# Side-chain swaps in an antibody Fv against a DUF3791 protein

The site on this DUF3791 domain-containing protein from Bacteroidales poses a mixed chemical problem. Its helices and loops place hydrophobic and aromatic side chains beside serines, exposed backbone and charges of both signs. A binder has to cover the nonpolar patches without leaving buried polar groups unpaired.

Target sequence: MDKEVKNKIEYMIACISEFADRYGLSSRQAFSYLYFYKGIAFLDNSYEAEHQFSIEDAVDDVTDYCKRQGGALA

Starting Fv: VH: QVQLVQSGGGVVQPRRSLRLSCAASGFTFSDSNMHWVRQAPGKGLEWVAVILKKGNLIYYADSVKGRFTVSRDNSKNTLYLQMNSLRAEDTSVYYCARVKGDTDVLSEDDEIEVTWGQGTLVTVSS VL: QPVLTQPPSASGSPGQRVTISCSGSSSFFGPNFINWYQQLPGTAPKLLIYSNDNRASGVPDRFSGSKSGTSASLAISGLQSEDEAVYYCAALGLNDNRNTVFGGGTKLTVL

A model of the two together, with the target as the first chain:
Amino acid sequence: MDKEVKNKIEYMIACISEFADRYGLSSRQAFSYLYFYKGIAFLDNSYEAEHQFSIEDAVDDVTDYCKRQGGALA
Amino acid sequence: QVQLVQSGGGVVQPRRSLRLSCAASGFTFSDSNMHWVRQAPGKGLEWVAVILKKGNLIYYADSVKGRFTVSRDNSKNTLYLQMNSLRAEDTSVYYCARVKGDTDVLSEDDEIEVTWGQGTLVTVSS
Amino acid sequence: QPVLTQPPSASGSPGQRVTISCSGSSSFFGPNFINWYQQLPGTAPKLLIYSNDNRASGVPDRFSGSKSGTSASLAISGLQSEDEAVYYCAALGLNDNRNTVFGGGTKLTVL
Repeated sequence: MDKEVKNKIEYMIACISEFADRYGLSSRQAFSYLYFYKGIAFLDNSYEAEHQFSIEDAVDDVTDYCKRQGGALA
Repeated sequence: QVQLVQSGGGVVQPRRSLRLSCAASGFTFSDSNMHWVRQAPGKGLEWVAVILKKGNLIYYADSVKGRFTVSRDNSKNTLYLQMNSLRAEDTSVYYCARVKGDTDVLSEDDEIEVTWGQGTLVTVSS
Repeated sequence: QPVLTQPPSASGSPGQRVTISCSGSSSFFGPNFINWYQQLPGTAPKLLIYSNDNRASGVPDRFSGSKSGTSASLAISGLQSEDEAVYYCAALGLNDNRNTVFGGGTKLTVL
């Protein structure tokens, strides 16, 4: 029933984990930053397009999006 | 046991250079983000720089950018701070610090650990 | 203006509870987690609290942290003479440099 929802959640967790690793953050720090600068919403809204590419590509895109929202991480 | 042993401090004249070392043991050095933090006599802590575990990203405080260079040698488990164009205001005790954070979003217990070296005094004086 | 502001000093008697505050702008505090460090005289700092309210390994449960709005607090209950130290709040910065920022420090005196 919720297979596609489960796949989306696992994808978003993978993106958050890669973001945390890339920028030297804890998982809680990465989530807090991404949430505050609308990055979580970005990943949720763009799942259909982004999950067809690598996690690294998605993290590139969410990094750019959060910068446009006022975040300083790059 | 996790340990950071620092060396390389001393008294130097302004505009000269000095290299600090921070030798690590008791953990997988290549898995840790490494920081430099300094403290001027009688003053508070000031962050100086970080080099991330992958070595691909290095960030500096504005007060040292362009003059200080952080590096790491994973084969020797050693962190370095090259300090060029030293100024009197660089006089401080310099600490290296290791930060181990979680890297797994699904982990039940995401514990952060910070280990500090013993500190190395750098005095910049005419 | 300093990014993280702490009172320069605090005091309490043995057995009492003391709190040390740390404040900053909403834009800085919103996404950031606050750590607390203890520095005993003549020693390197030691992590007490990470991510606002988690005690580091080996830290007694009489130390606690909290964060609300644009302020964070370190609370020390059952104050002991060995708690006399300087306490720093710290957080990762939101600027291009990824700076870790320390507060100015609060010197705690045990009377």

All structures and binding effects here are computed, not measured. H: and L: mark the binder's heavy and light chains, and unprefixed residues belong to the target. Numbering is sequential along each chain. Each step starts from, and is compared with, the working design, meaning the best one so far.

## Step 1: L:L94->S

L:L94, in CDR-L3, rests against Y33. Serine is predicted to impair binding and is dropped. The variant cannot be placed reliably, so lost nonpolar bulk is only a possible explanation.

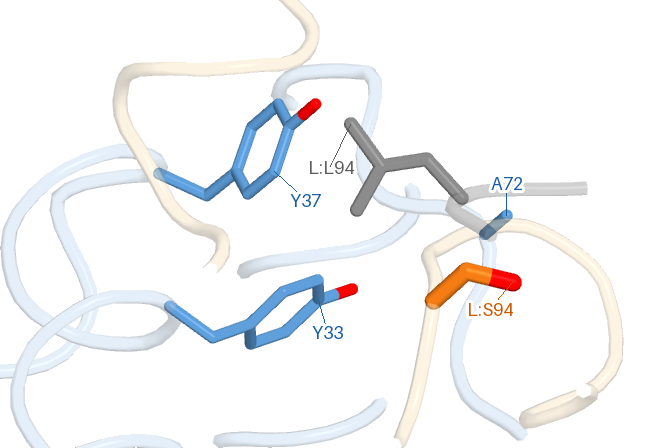
L:L94->S laid onto the earlier pose near Y33, Y37 and A72, with the old side chain gray, the new one orange and target residues blue. These views use one predicted model apiece and draw its polar contacts as dashes; the text counts only contacts that most of the models share.

## Step 2: H:G101->V, H:D102->N, L:D96->G

In CDR-H3, H:G101 has no stable contact and H:D102 grazes S26 and S27. In CDR-L3, L:D96 grazes A72. Predicted affinity is higher, and all three swaps enter the working design.

H:V101 packs against L25 and S26, H:N102 forms a backbone-to-backbone hydrogen bond with S27, and L:G96 stays marginal. Elsewhere, H:N33 bonds to the G24 backbone, H:E111 bonds to S26 and H:T103 meets D21, while H:V105 leaves S17. CDR-H3 probably fits the target loop more closely, though no swap can be credited alone.

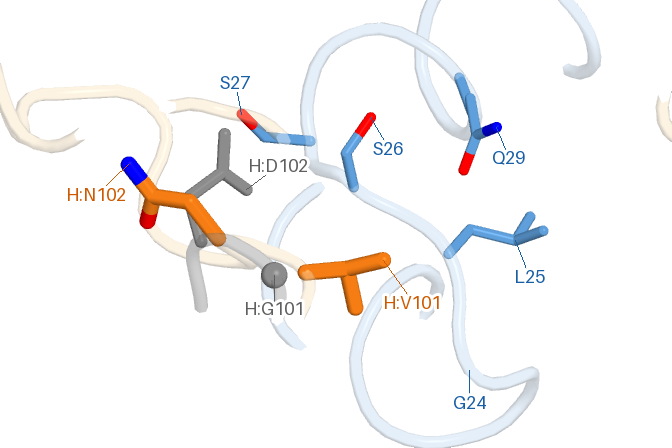
H:D102->N and H:G101->V with G24, L25, S26, S27 and Q29.

## Step 3: H:L106->I, L:L94->R, L:G96->P

H:L106 in CDR-H3 only brushes I13, as L:G96 does A72. L:L94 lies against Y33 and L73 and shares a backbone hydrogen bond with A72. Predicted affinity is much lower, so the set is discarded.

H:I106 packs against I13, H:V105 regains S17 and L:P96 remains peripheral. L:R94 exchanges all of leucine's contacts for a hydrogen bond to Y37. Putting a charge in this largely nonpolar patch is a likely cost, but it is not tested separately.

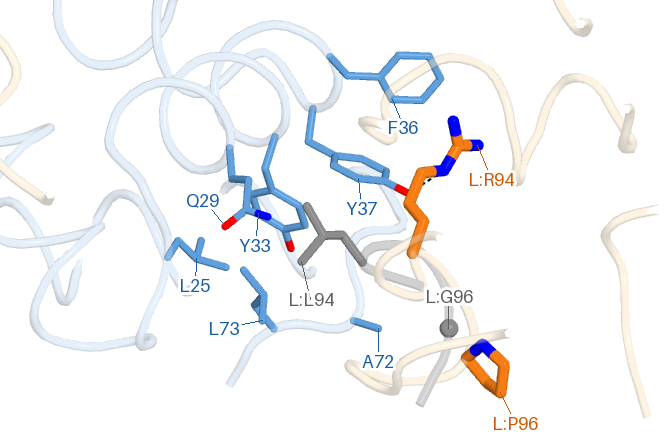
L:L94->R and L:G96->P with Y33, Y37, A72 and L73.

## Step 4: H:K54->R, L:G96->P

H:K54 in CDR-H2 forms a salt bridge with D21, and L:G96 skims A72. Predicted affinity is about the same, and neither swap is kept.

H:R54 bridges to both E18 and D21 but also lies against the positive R22, while L:P96 settles onto A72. Repulsion between the arginines may cancel the added attraction.

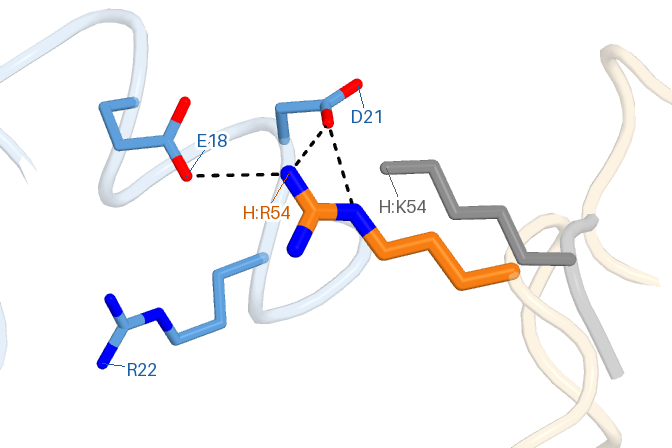
H:K54->R with E18, D21 and R22.

## Step 5: L:N54->D, L:N95->Q

L:N54 in CDR-L2 just reaches R28, and L:N95 in CDR-L3 lightly touches Y37, G70 and A72. The pair makes little predicted difference and is set aside.

L:D54 gains a salt bridge with R28, whereas L:Q95 holds no lasting contact. The changes may offset each other, or the bridge may only repay the cost of taking water from its charges.

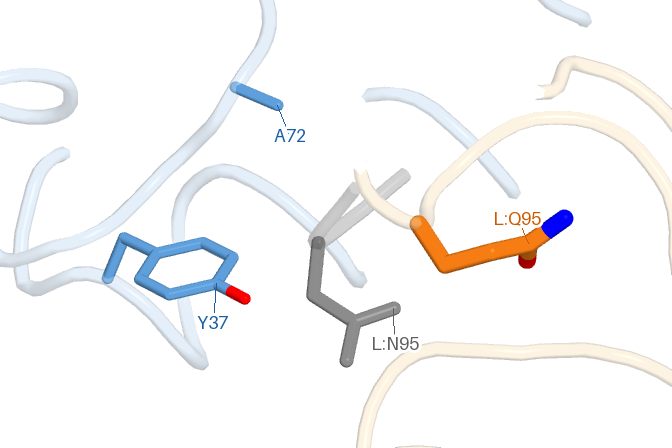
L:N95->Q with Y37 and A72.

## Step 6: H:V101->L, L:R98->W

H:V101 covers L25 and S26. L:R98 in CDR-L3 hydrogen-bonds to the Y23 backbone and leans on L73. With predicted affinity essentially unchanged, the working design stands.

H:L101 keeps valine's partners. L:W98 packs against L25 and L73 but lacks the bond to Y23, so a polar contact may be traded about evenly for a nonpolar one.

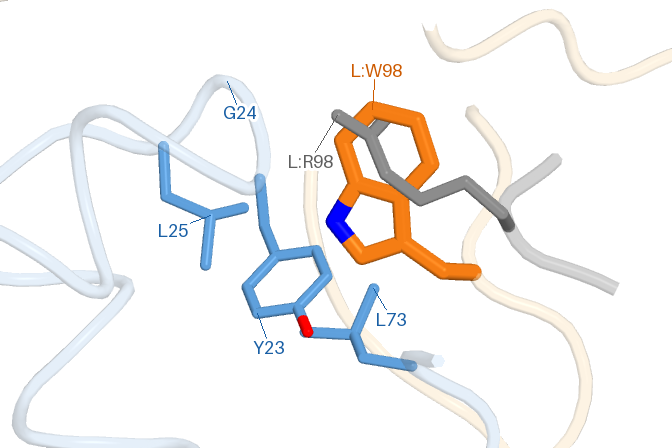
L:R98->W with Y23, G24, L25 and L73.

## Step 7: H:L52->F

H:L52 in CDR-H2 sits against Y23 and G24. Predicted affinity is lower with phenylalanine, so leucine stays. The ring touches the same residues, and the contacts do not explain the loss. A larger, flat side chain may fit this turn less comfortably.

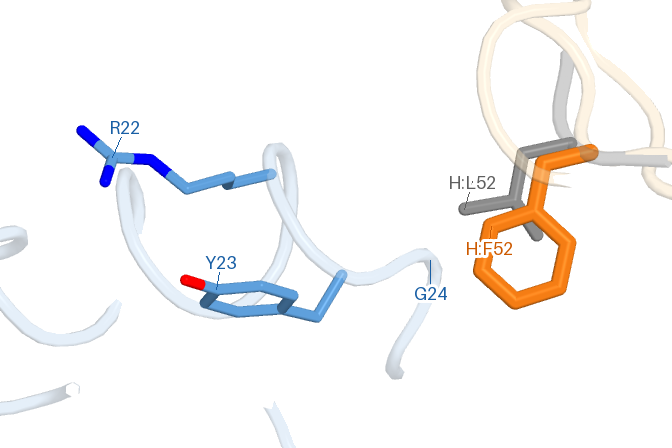
H:L52->F with R22, Y23 and G24.

## Step 8: H:T103->M, H:D104->V

In CDR-H3, H:T103 makes a backbone hydrogen bond to S17 and packs against A20 and D21, while H:D104 grazes S17 and S27. The swaps are predicted to impair binding severely and are rejected.

No dependable pose emerges. Replacing two short polar residues with hydrophobic ones might disturb how the loop sits on the helix.

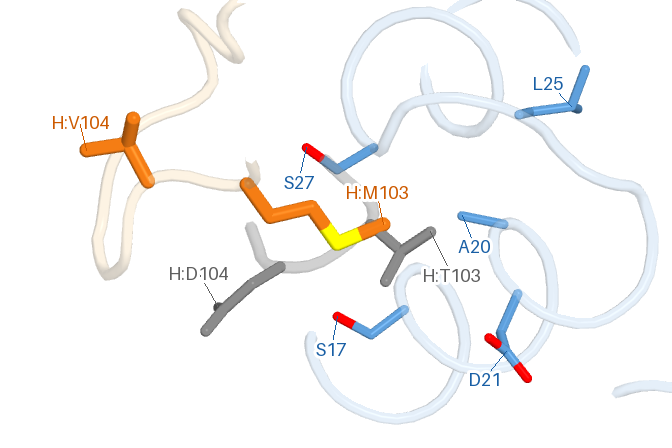
H:T103->M and H:D104->V laid onto the earlier pose near S17, A20, D21 and S27.

## Step 9: L:L94->H, L:N95->T, L:R98->I

L:L94 contacts Y33, A72 and L73, L:N95 skims Y37, G70 and A72, and L:R98 engages Y23 and L73. Predicted affinity hardly moves, and none of the swaps is retained.

L:H94 preserves the Y33 packing and the A72 backbone bond, and adds packing and a hydrogen bond with Y37. L:T95 stays marginal. L:I98 covers A72 and L73 but loses the Y23 bond. Histidine may be tolerated because it still does much of leucine's job.

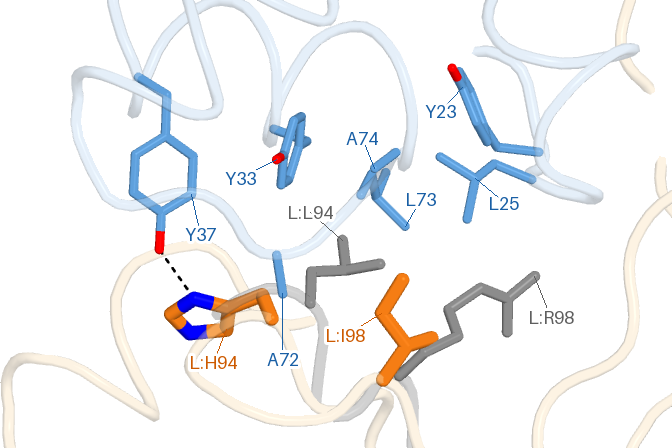
L:L94->H and L:R98->I with Y23, Y33, Y37, A72 and L73.

## Step 10: H:L52->F, H:E111->K, L:N95->R

H:L52 rests on Y23 and G24, and L:N95 brushes Y37, G70 and A72. H:E111 in CDR-H3 has a hydrogen bond to S26 and a salt bridge with R28. Predicted affinity is far lower, and the working design is unchanged.

The variant's placement is uncertain. Phenylalanine is already unfavorable alone, and reversing a charge beside R28 plausibly adds to the damage.

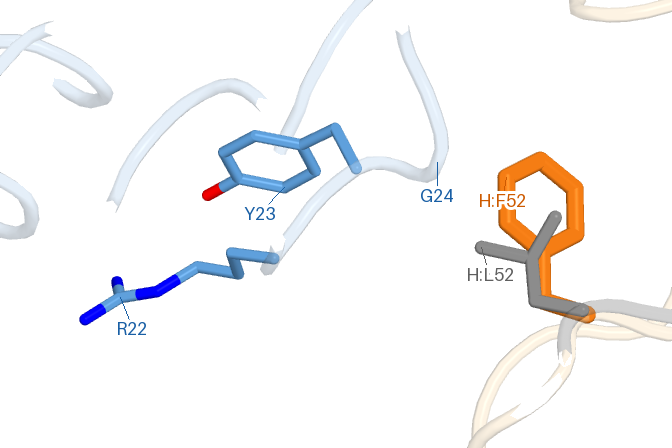
H:L52->F with R22, Y23 and G24.

## Step 11: L:P31->L

L:P31 in CDR-L1 packs against F36 and makes a backbone hydrogen bond to S32. Leucine is predicted to impair binding greatly, so proline remains. There is no trustworthy pose to inspect, but proline's rigidity may hold the loop in shape for both contacts.

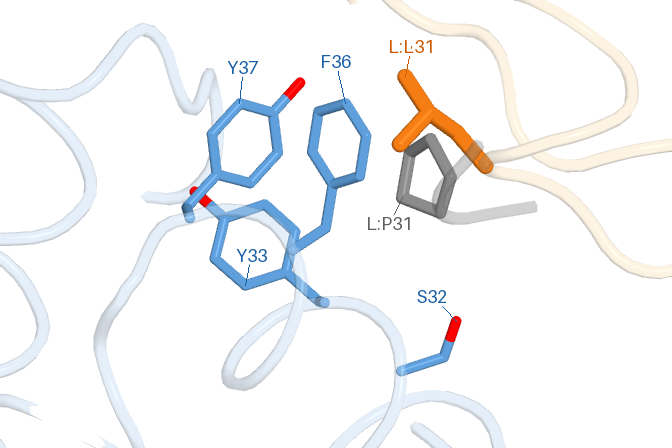
L:P31->L with S32, Y33, F36 and Y37.

## Step 12: H:I58->K, L:R98->W

H:I58 in CDR-H2 has no persistent target contact, while L:R98 bonds to the Y23 backbone and touches L73. The pair is predicted to improve binding, and both swaps are carried forward.

Here L:W98 keeps the Y23 bond while packing against L25 and L73. Its indole can supply both a hydrogen-bond donor and a broad nonpolar face, which may explain the contrast with step 6, where that bond is absent. H:K58 makes no steady contact, though an indirect contribution is possible.

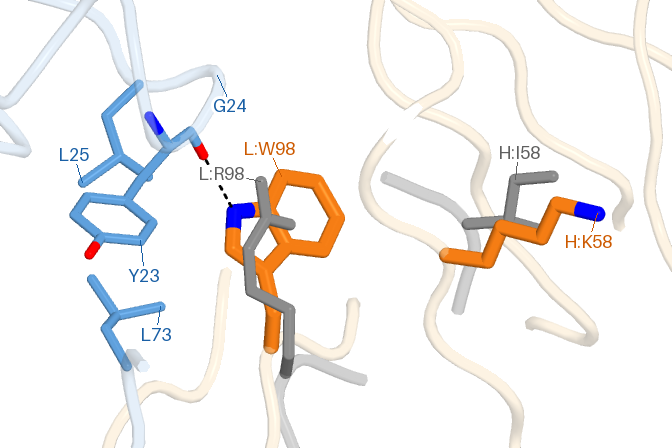
L:R98->W and H:I58->K with Y23, G24, L25 and L73.

## Step 13: H:V101->K

H:V101 lies on L25 and S26. With lysine, predicted affinity is lower, and valine is retained.

H:K101 keeps that packing and adds hydrogen bonds to Q29 and the G24 backbone. These probably fail to repay the cost of partly burying a charge, which neither valine nor leucine incurs.

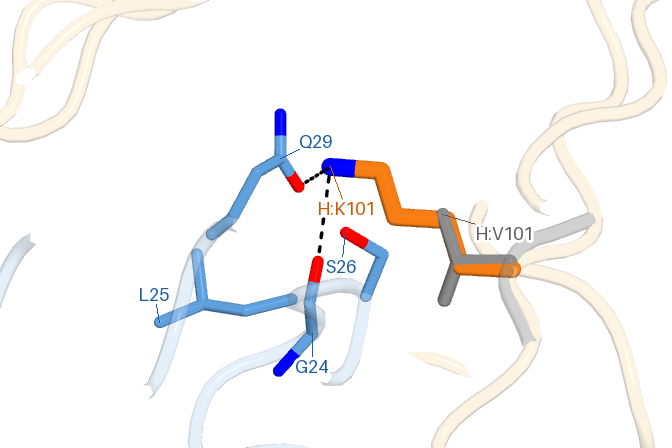
H:V101->K with G24, L25, S26 and Q29.

## Step 14: H:I112->E

H:I112 in CDR-H3 makes only glancing contact with Q29. Predicted affinity is higher, so glutamate joins the working design.

H:E112 has no steady target partner, but the interface shifts. H:N33 gains a bond to the Y23 backbone and packing against G24, and H:K53 bonds to the D21 backbone. Meanwhile H:L52 leaves G24, H:K54 loses its D21 bridge and H:T103 loses its S17 bond. The benefit appears indirect, and these contacts do not settle its cause.

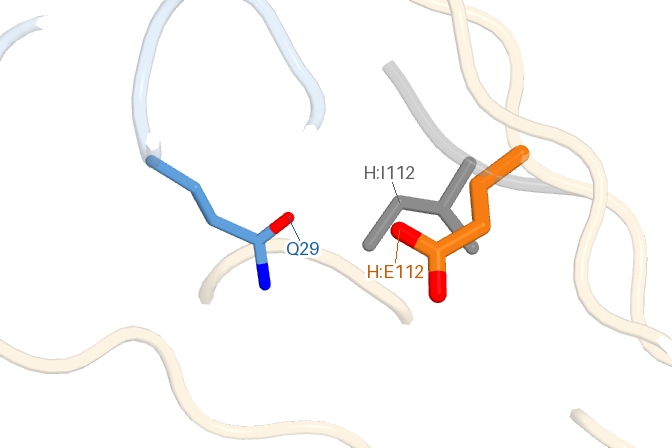
H:I112->E with Q29.

## Step 15: H:L57->K, L:N95->Q

H:L57 in CDR-H2 rests on Y23. L:N95 now packs against F36 and makes a backbone hydrogen bond to Y37. Together the swaps are predicted to impair binding, and both are dropped.

H:K57 keeps Y23 and bonds to the A74 backbone, but L:Q95 merely grazes F36, Y37 and G70. The contacts that H:N33 and H:K53 gain in step 14 disappear, while H:K54 regains D21 and L:L94 regains Y33. The looser hold on F36 and Y37 may contribute to the loss.

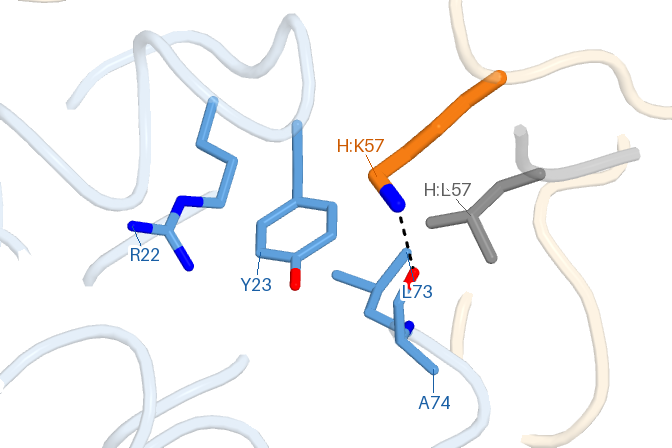
H:L57->K with R22, Y23, L73 and A74.

## Step 16: L:G30->D, L:N54->K

L:G30 in CDR-L1 has no stable contact, and L:N54 scarcely reaches R28. Predicted affinity is similar, and neither swap is adopted.

L:D30 finds no partner, and L:K54 puts a like charge near R28. Since neither charge at L:54 comes with a clear change, the position is probably peripheral.

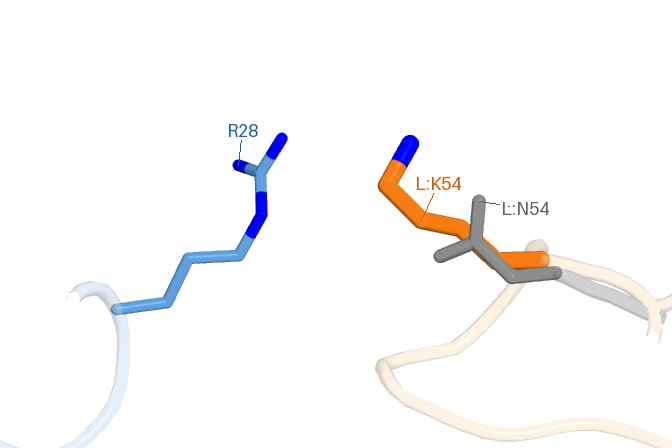
L:N54->K with R28.

## The resulting design

The best design is the one from step 14, with much higher predicted affinity than the start and a confidently modelled interface. It carries H:I58->K, H:G101->V, H:D102->N, H:I112->E, L:D96->G and L:R98->W.

Final Fv: VH: QVQLVQSGGGVVQPRRSLRLSCAASGFTFSDSNMHWVRQAPGKGLEWVAVILKKGNLKYYADSVKGRFTVSRDNSKNTLYLQMNSLRAEDTSVYYCARVKVNTDVLSEDDEEEVTWGQGTLVTVSS VL: QPVLTQPPSASGSPGQRVTISCSGSSSFFGPNFINWYQQLPGTAPKLLIYSNDNRASGVPDRFSGSKSGTSASLAISGLQSEDEAVYYCAALGLNGNWNTVFGGGTKLTVL

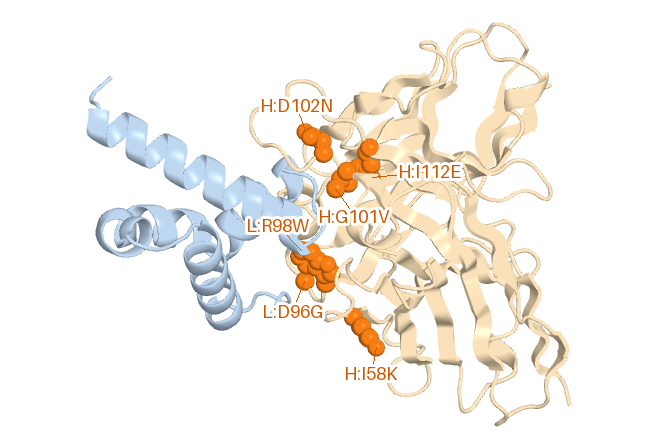
The whole final complex, with the target pale blue, the binder pale orange and side chains that differ from the start as orange spheres.

## What this target wants

The predictions favor uncharged packing combined with hydrogen bonds to the target backbone from Y23 to S27. An aliphatic H:101 covers L25 and S26, H:N102 pairs with S27, and H:N33 bonds to Y23 and G24. Leucines at H:52 and H:57 meet Y23. In the final model L:W98 spans L25, Y33, A72 and L73, without its earlier Y23 bond.

Around this center, the models favor hydrophobic H:V105 and H:L106 at I13, L:F33 along R28, Q29 and S32, and L:P31 and L:N95 at F36. Complementary charges flank it, with H:K53 at D21 and H:D110 at R28. Glutamate is preferred to isoleucine at H:112 despite lacking steady contact.

Single swaps argue against lysine at H:101, phenylalanine at H:52, serine at L:94 and especially leucine at L:31. Grouped swaps warn, less specifically, against arginine at L:94, lysine at H:111 and a hydrophobic pair at H:103 and H:104. Extra salt bridges or hydrogen bonds do not by themselves ensure higher predicted affinity.